Mutating an antibody Fv against Haliotis barrier-to-autointegration factor B-like

The antibody covers a largely helical surface of barrier-to-autointegration factor B-like from Haliotis, where hydrophobic side chains lie among acids and lysines. All structures and outcomes here are predictions from a structural model, plausible but untested by experiment.

Target sequence: MAGQREPNDPTTSQKHENFGTNSMKGKLVTALPGIGDTYGANLKKNGYEMASQVLGQFLVLKTNEEDFALWLYKTAKVDEHNAKKCYKALKEWYDRFG

Starting antibody: VH: QVQLQQWGAGLLKPSETLSLTCGVYGETSFLDVWSWVRQPPGKRLEWIGEIVGSVYTDYHPSLKSRVTISLDMSKNQFSLNLTSVTAADTAVYFCARGNMSEGATFDPWGQGTLVTVSS VL: DIQMTQSPSFVSASVGDRVTITCRASQGIDDAVAWYQQKPGKAPKLVIYAASNLESGVPSRFSGSGSGTEFTLTISSLQPEDFATYYCQHRSDPPSFGQGTKLEIK

Folding the sequences together gives this model.
Amino acid sequence: MAGQREPNDPTTSQKHENFGTNSMKGKLVTALPGIGDTYGANLKKNGYEMASQVLGQFLVLKTNEEDFALWLYKTAKVDEHNAKKCYKALKEWYDRFG
Amino acid sequence: QVQLQQWGAGLLKPSETLSLTCGVYGETSFLDVWSWVRQPPGKRLEWIGEIVGSVYTDYHPSLKSRVTISLDMSKNQFSLNLTSVTAADTAVYFCARGNMSEGATFDPWGQGTLVTVSS
Amino acid sequence: DIQMTQSPSFVSASVGDRVTITCRASQGIDDAVAWYQQKPGKAPKLVIYAASNLESGVPSRFSGSGSGTEFTLTISSLQPEDFATYYCQHRSDPPSFGQGTKLEIK
Repeated sequence: MAGQREPNDPTTSQKHENFGTNSMKGKLVTALPGIGDTYGANLKKNGYEMASQVLGQFLVLKTNEEDFALWLYKTAKVDEHNAKKCYKALKEWYDRFG
Repeated sequence: QVQLQQWGAGLLKPSETLSLTCGVYGETSFLDVWSWVRQPPGKRLEWIGEIVGSVYTDYHPSLKSRVTISLDMSKNQFSLNLTSVTAADTAVYFCARGNMSEGATFDPWGQGTLVTVSS
Repeated sequence: DIQMTQSPSFVSASVGDRVTITCRASQGIDDAVAWYQQKPGKAPKLVIYAASNLESGVPSRFSGSGSGTEFTLTISSLQPEDFATYYCQHRSDPPSFGQGTKLEIK
């Protein structure tokens, strides 16, 4: 009989539940703090319609704040203040679930 | 406070390269947007392009093939090169800082440099 | 591109007059509109940012209003130093300026 997975592993169980209940699933980029209709439209023009796609770019940039803020400016002309809001929200998500 | 002061040659012949430099004095941020704007005589202001973070550039589509903007972090200077000038490039050229957090404004501006391309 | 159209192109007015200049965007925009004053031979000077906020050091007789597609700059009591050309500007990609309104002394 093959061994069972560890019962009640909080880390494994949390990852499964958080993945299934992650606030990023199905959300447009405008759900991200600092990303309103104008910035969201600019992101969409460049292929970033979903919040999860912006999270992906955040991870590709190794969660570096300056690089992420520069990417938001390059891609959608997001100002520094709003880029920091977006970064903070994604960083809090990453620290909790990543 | 930031202050901008610009310099460069103001009289060119057709086909030459316009080259202007803007010195940046005061406190700056890595994400400051350093811009060039021009104003042909009697006409509206025209945005030329910008540089951010020393490597990201963006240029007006009508000028993109002829323009280069560079930033020298060690000297706190940024520059404009516009190749193959014609009489249509005659204008006052301004450097400016873009302040995107206040509705995408330009403040401060350099003093301006009249560039005349002879016919 | 978003086009910014100013009206009128010229205003002839006297000291003490109230003047209103209008800027219209070709598409709906947020309140991301700035107004600049430019005197001959000088760089533009920021007067109003984000449609209605007065830049530091600008006299309180200047005010701005509007949202969406129509924006105004108002000078409540014209002074001799206010005769200049005024430009609106919107953060588009690329950034765009209105064609200007020249305010001349009558």

Numbering is sequential along each chain. At the start, the heavy chain lies across the target's helical residues E66, A69, L70, Y73, K74 and E80 and its loop residues K77 and D79, while the light chain reaches T38 and K77. Each round mutates the best design so far, called the template.

Round 1. Heavy-chain N99D and M100R put opposite charges side by side in CDR-H3. The asparagine has no lasting contact, while the methionine rests against target Y73 and D79. The variant scores far below the template. The model cannot place it reliably, so its contacts are unknown, though a new acid near target D79 could be unfavorable.

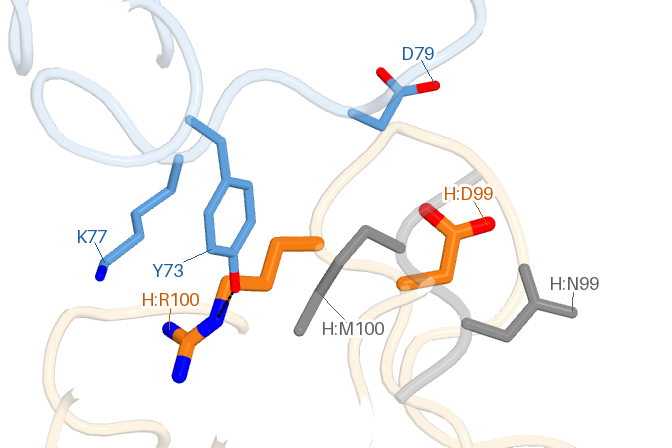
Heavy-chain N99D and M100R with target Y73, K77 and D79, showing old side chains in gray, new ones in orange and target residues in blue. These views use one predicted model apiece and draw its polar contacts as dashes; some don't hold up in repeat predictions, and the text doesn't count them.

Round 2. Heavy-chain V52I and D58L are combined with light-chain D30Q and R91W. In order, the old residues touch target L70 and Y73, form a salt bridge with K77, hydrogen-bond to T38, and hydrogen-bond to the K77 backbone. Predicted binding is much weaker, with no trustworthy pose. Giving up polar partners of target K77 is a plausible cost.

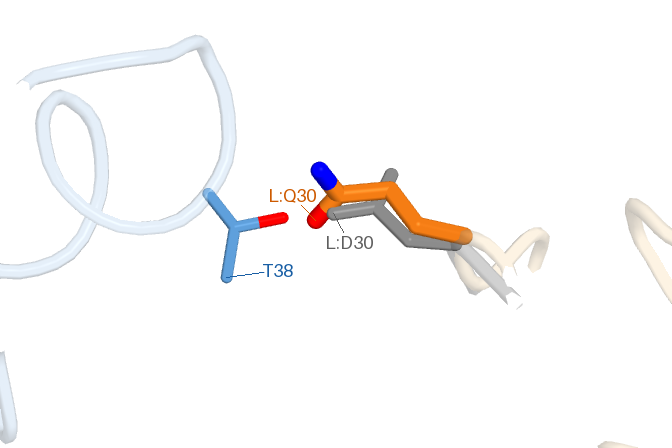
Light-chain D30Q beside target T38, with the variant superposed on the template's pose.

Round 3. Heavy-chain L31F enlarges a CDR-H1 leucine that meets target A69, L70 and E80, and light-chain R91Y replaces the CDR-L3 arginine bonded to the target's K77 backbone. This pair scores below the template. Its placement is uncertain, leaving open which ring is the problem.

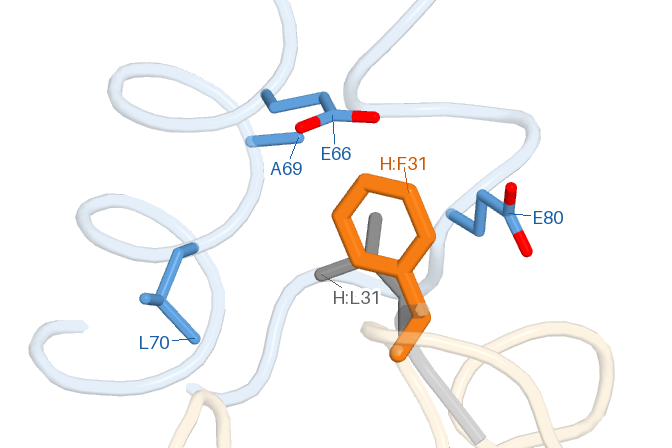
Heavy-chain L31F with target E66, A69, L70 and E80.

Round 4. Heavy-chain V55S and Y56R come with light-chain D30E and R91P. In CDR-H2, the valine only grazes target L70, but the tyrosine lies against Y73 and K74 and hydrogen-bonds to the K74 backbone. The light-chain residues bond to target T38 and K77. The design is predicted to bind far more weakly and finds no dependable pose. An arginine among the target's lysines may be repelled, and a proline cannot donate a hydrogen bond.

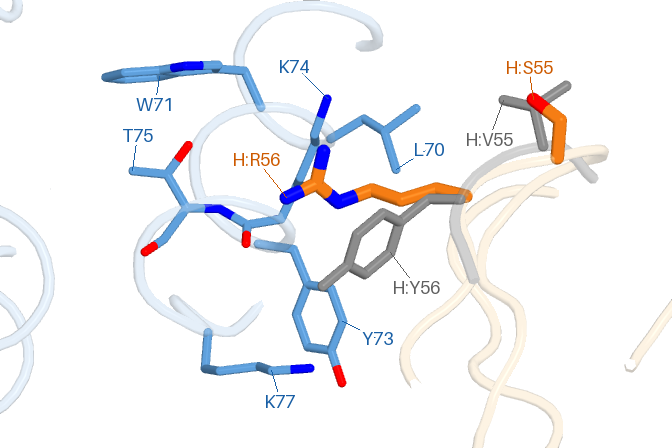
Heavy-chain Y56R and V55S near target L70, Y73, K74 and K77, with the variant superposed on the template's pose.

Round 5. Heavy-chain V55I, Y56F and D58G all fall in CDR-H2, where the old residues brush target L70, cover Y73 and K74, and pair with K77, respectively. The result scores far below the template. No reliable contacts emerge, but the mutations remove the hydroxyl and the carboxylate that suit this lysine-rich edge of the target.

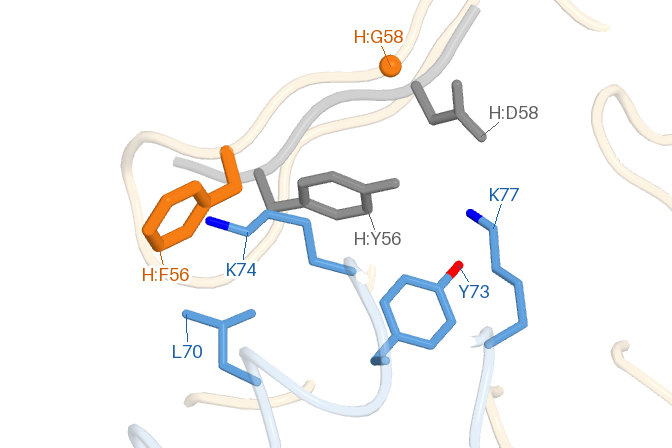
Heavy-chain Y56F and D58G with target L70, Y73, K74 and K77.

Round 6. Heavy-chain E50D shortens a glutamate that touches and hydrogen-bonds to target Y73 and forms a salt bridge with K77. Alongside are heavy-chain S101D, at the fringe of target D79, and light-chain R91H, at the bond to the K77 backbone. Binding is predicted to be far weaker, and the pose is unresolved. The shorter acid may not reach its partners, and the added one may repel target D79.

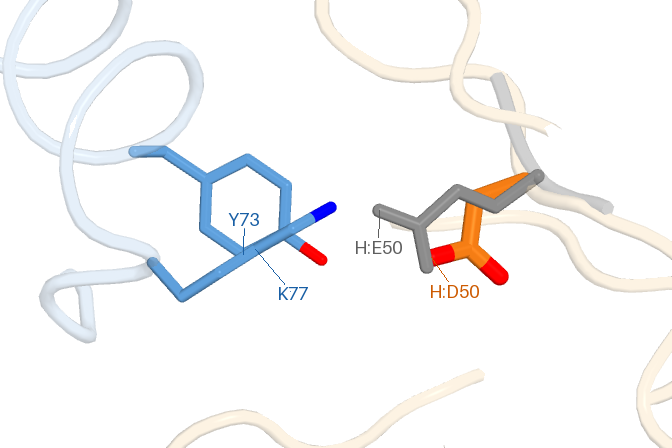
Heavy-chain E50D with target Y73 and K77, the variant overlaid on the template's pose.

Round 7. Heavy-chain L31N, Y56W and S101D alter the leucine on target A69, L70 and E80, the tyrosine on Y73 and K74, and the serine skimming D79. Together they score far below the template. Without a credible pose, one can only suspect the lost hydrophobic contact, the bulkier ring or the extra acid.

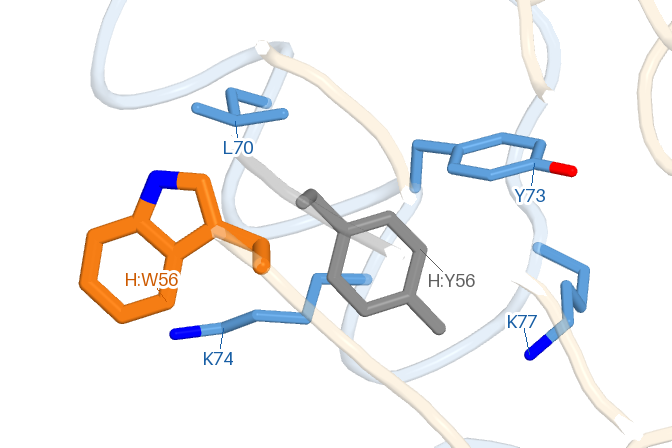
Heavy-chain Y56W with target L70, Y73, K74 and K77.

Round 8. Heavy-chain F30Y adds a hydroxyl to the ring lying on target E66 and L70, while light-chain R91Y changes the arginine bonded to the K77 backbone. The variant is predicted to bind more weakly and cannot be positioned with confidence. It shares light-chain R91Y with round 3, which casts suspicion on that tyrosine without isolating it.

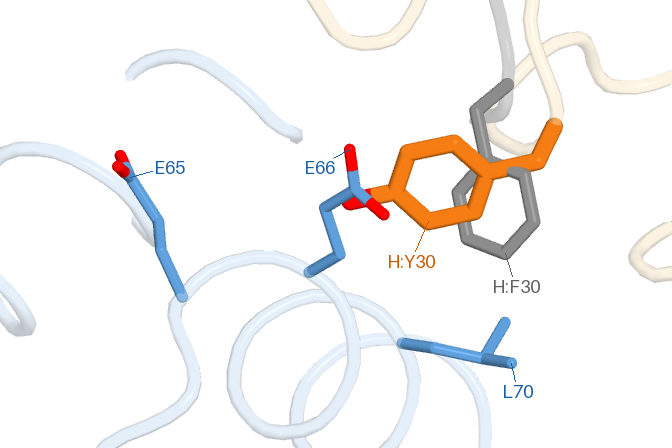
Heavy-chain F30Y with target E65, E66 and L70.

Round 9. Heavy-chain L31I, V33I and M100I put isoleucines at the contact with target A69, L70 and E80 and at both the valine and the methionine touching Y73. Light-chain D30S changes the partner of target T38. The combination scores far below the template, with no settled pose. The isoleucines preserve hydrophobic character, so their shape may be at fault, or else the lost aspartate.

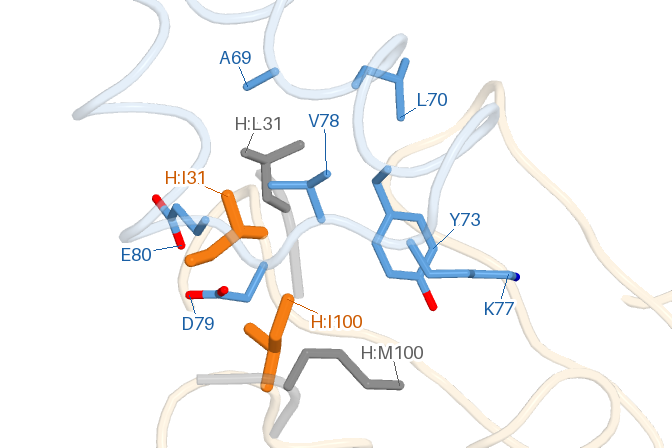
Heavy-chain M100I and L31I near target A69, L70, Y73, D79 and E80, with the variant overlaid on the template's pose.

Round 10. Heavy-chain L31F, E50Q and Y56H replace the leucine on target A69, L70 and E80, the glutamate bridging Y73 and K77, and the tyrosine on Y73 and K74. Weaker binding is predicted. The pose is again doubtful, but glutamine, though able to hydrogen-bond, has no charge to offer target K77.

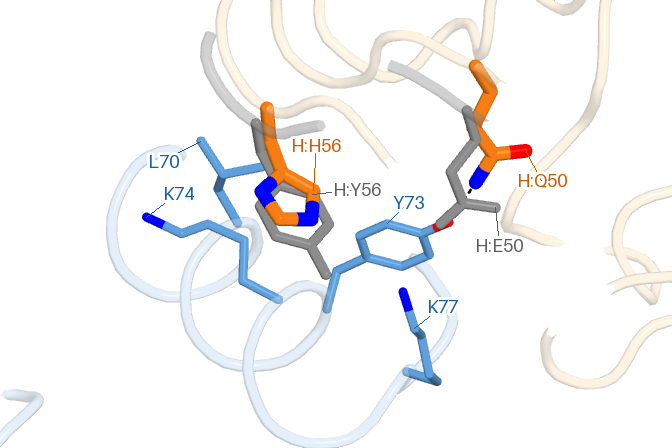
Heavy-chain Y56H and E50Q with target L70, Y73, K74 and K77.

Round 11. Heavy-chain Y56G and D58L remove the ring on target Y73 and K74 and the acid paired with K77, and light-chain D30N neutralizes the partner of T38. This design scores far below the template and has no reliable placement. CDR-H2 has probably lost much of its hold.

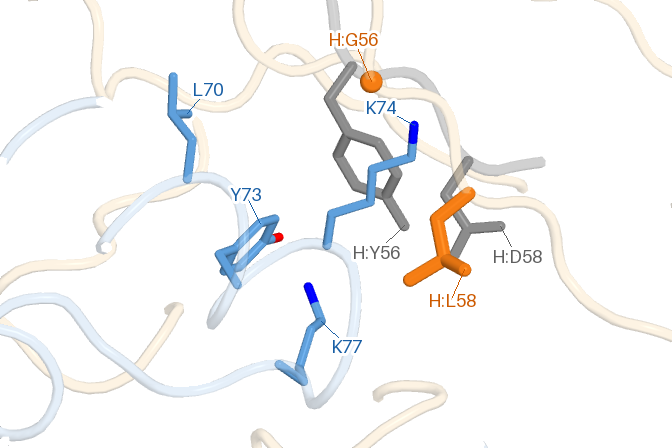
Heavy-chain Y56G and D58L with target L70, Y73, K74 and K77.

Round 12. Heavy-chain V52F enlarges the valine against target L70 and Y73, while heavy-chain S29P and S101A change serines with only glancing contact to E80 and D79. The variant is predicted to bind much more weakly, so the starting design remains the template. The model offers no firm pose, though a ring might crowd the valine's space.

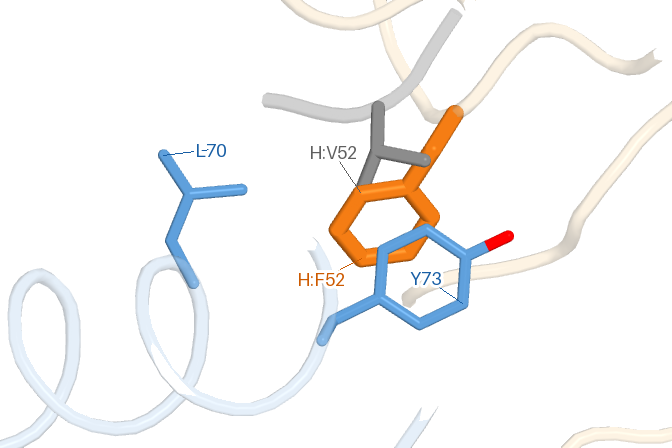
Heavy-chain V52F with target L70 and Y73.

Round 13. Heavy-chain M100R replaces the methionine on target Y73 and D79. Light-chain A32L and S92V enlarge small CDR-L1 and CDR-L3 residues that have no persistent contact. The design scores far above the template and takes its place. The pose shifts, with the new leucine against target T38 and Y39 and the valine against T38. The arginine only skims target E80, but heavy-chain N99 now touches Y73 and D79 and hydrogen-bonds to the E80 backbone. The added light-chain packing is a likely contributor, although no mutation is isolated. Heavy-chain M100R is evidently tolerated here, unlike in round 1, where it came with N99D.

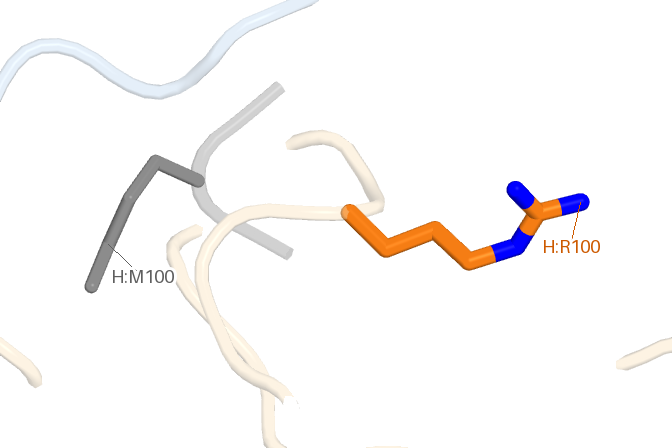
Heavy-chain M100R, with the earlier binder superposed on the new pose and no target residue near enough to draw.

Round 14. Light-chain D30R and R91V are next. In this template the aspartate touches and hydrogen-bonds to target T38 and bonds to the backbone of D37 and T38, despite the like charge of D37. The arginine hydrogen-bonds to target Y73. Predicted binding becomes far weaker. The new arginine keeps a bond to T38 but not the backbone bonds, and the valine makes no lasting contact. Heavy-chain S29 gains a bond to target E80, but CDR-H3 loses contacts with D79, E80 and H81. The original hydrogen bonds seem to be worth more than relieving the charge repulsion.

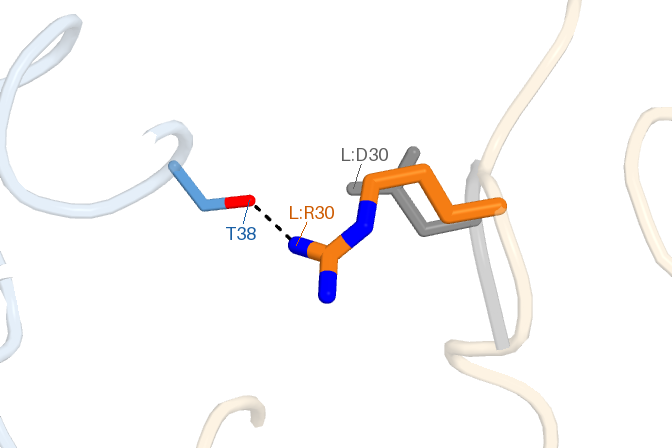
Light-chain D30R with target T38, the earlier binder superposed on the new pose.

Round 15. Heavy-chain R100F and G103H change CDR-H3 residues that lightly brush target E80 and D79, respectively. The pair scores far below the template. The phenylalanine does settle against target D79 and E80, but the histidine finds no partner. Heavy-chain N99 loses its packing against target Y73 and D79, and heavy-chain L31 leaves A69. A nonpolar ring is probably a poor match for these acids, and replacing the glycine may distort the loop.

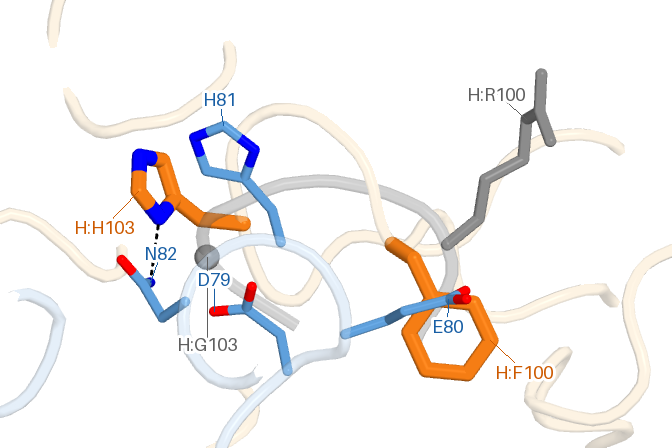
Heavy-chain R100F and G103H with target D79, E80, H81 and N82.

Round 16. Heavy-chain G53Q adds a side chain at the margin of target L70, and light-chain R91H replaces the arginine hydrogen-bonded to Y73. The variant is predicted to bind more tightly and becomes the template. The histidine keeps that bond and also lies against Y73, the glutamine has no regular partner, and heavy-chain E102 gains a salt bridge with target K85. A compact ring that both bonds and packs may explain the gain. Round 6 carried the same histidine, but in a different template and with other mutations.

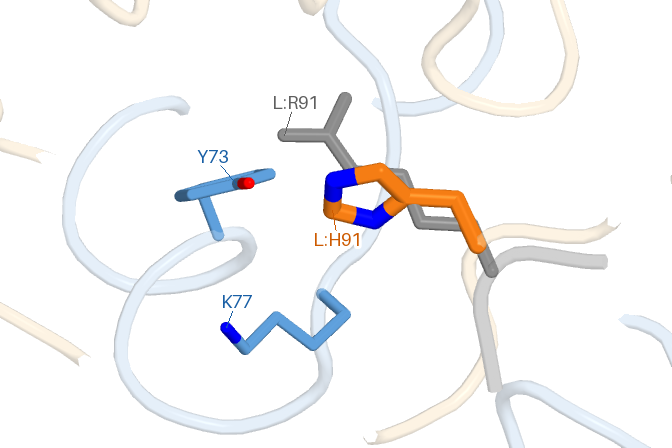
Light-chain R91H with target Y73 and K77.

Round 17. Heavy-chain L31R puts a charge in place of the leucine on target A69, L70 and E80, and heavy-chain V55T changes a residue now out of contact. The result scores below the template. The arginine forms salt bridges with target E66 and E80, the threonine stays clear, and heavy-chain Y56 and R100 gain contacts. However, heavy-chain F30 and V52 both leave target L70, and V52 also leaves Y73. The new interactions may not repay this lost hydrophobic cover.

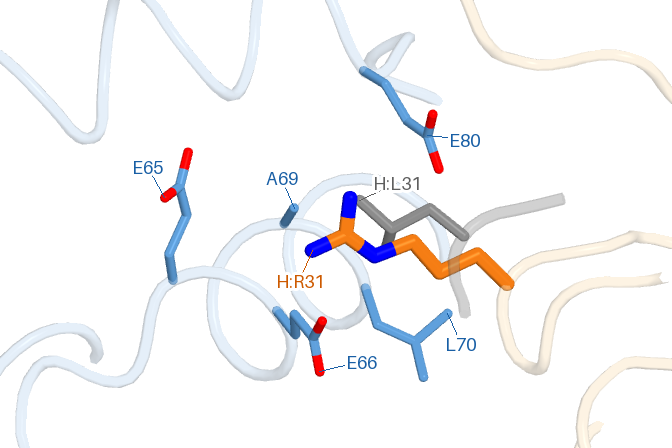
Heavy-chain L31R with target E65, E66, A69, L70 and E80.

Round 18. Heavy-chain L31R, again replacing the leucine on target A69, L70 and E80, is joined by heavy-chain G98V and A104V and light-chain P95A. Of those three, only the heavy-chain alanine reaches the target, grazing D79. Tighter binding is predicted, and all four mutations are kept. In a shifted pose, the arginine lies along target E66 and L70 and forms salt bridges with E66 and D67. Both new valines meet target Y73, heavy-chain V104 also touches D79, and the light-chain alanine stays out of contact. Heavy-chain V52, Q53 and Y56 gain contacts with target K74, while heavy-chain F30 leaves E66 and L70 and V52 leaves Y73. Compared with round 17, the arginine may succeed because L70 stays covered and the valines supply packing at Y73.

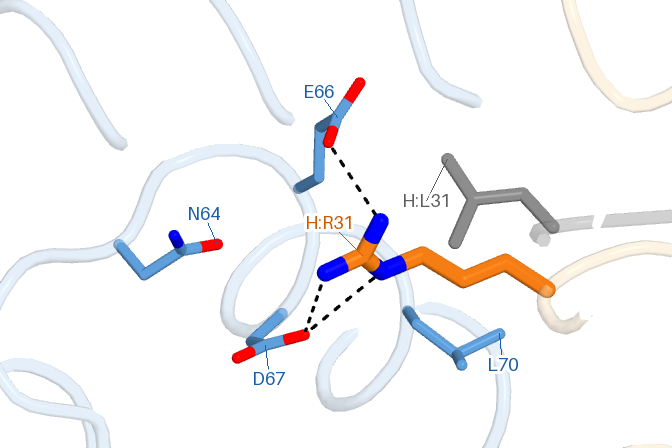
Heavy-chain L31R with target N64, E66, D67 and L70, the earlier binder superposed on the new pose.

The round 18 design is the best overall, with a confidently modelled interface and far tighter predicted binding than the start. It carries heavy-chain L31R, G53Q, G98V, M100R and A104V and light-chain A32L, R91H, S92V and P95A.

Final antibody: VH: QVQLQQWGAGLLKPSETLSLTCGVYGETSFRDVWSWVRQPPGKRLEWIGEIVQSVYTDYHPSLKSRVTISLDMSKNQFSLNLTSVTAADTAVYFCARVNRSEGVTFDPWGQGTLVTVSS VL: DIQMTQSPSFVSASVGDRVTITCRASQGIDDLVAWYQQKPGKAPKLVIYAASNLESGVPSRFSGSGSGTEFTLTISSLQPEDFATYYCQHHVDPASFGQGTKLEIK

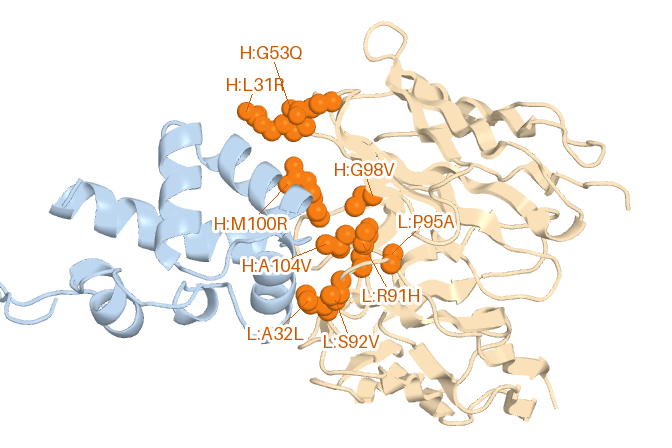
The final complex, with the target in pale blue, the antibody in pale orange and side chains that differ from the start as orange spheres.

The predictions favor an interface centered on target Y73, surrounded by valines at heavy-chain 33, 98 and 104 and hydrogen-bonded by heavy-chain E50 and light-chain H91. Target K77 is best served by the acids at heavy-chain 50 and 58, and K74 by heavy-chain V52, Q53 and Y56. Arginines at heavy-chain 31 and 100 suit target E66, D67 and E80, apparently provided that L70 and Y73 stay covered. Around target T38 and Y39, the model favors aliphatic side chains at light-chain 32 and 92 beside a hydrogen-bonding aspartate at 30, with light-chain D93 pairing with target K45.

The predictions argue against altering the partners of target K77 at heavy-chain 50 and 58, replacing heavy-chain Y56 or light-chain D30, or adding acids or bulky rings to CDR-H3 near target D79 and E80. Because every mutation was tried in combination, these preferences are inferences about residues working together.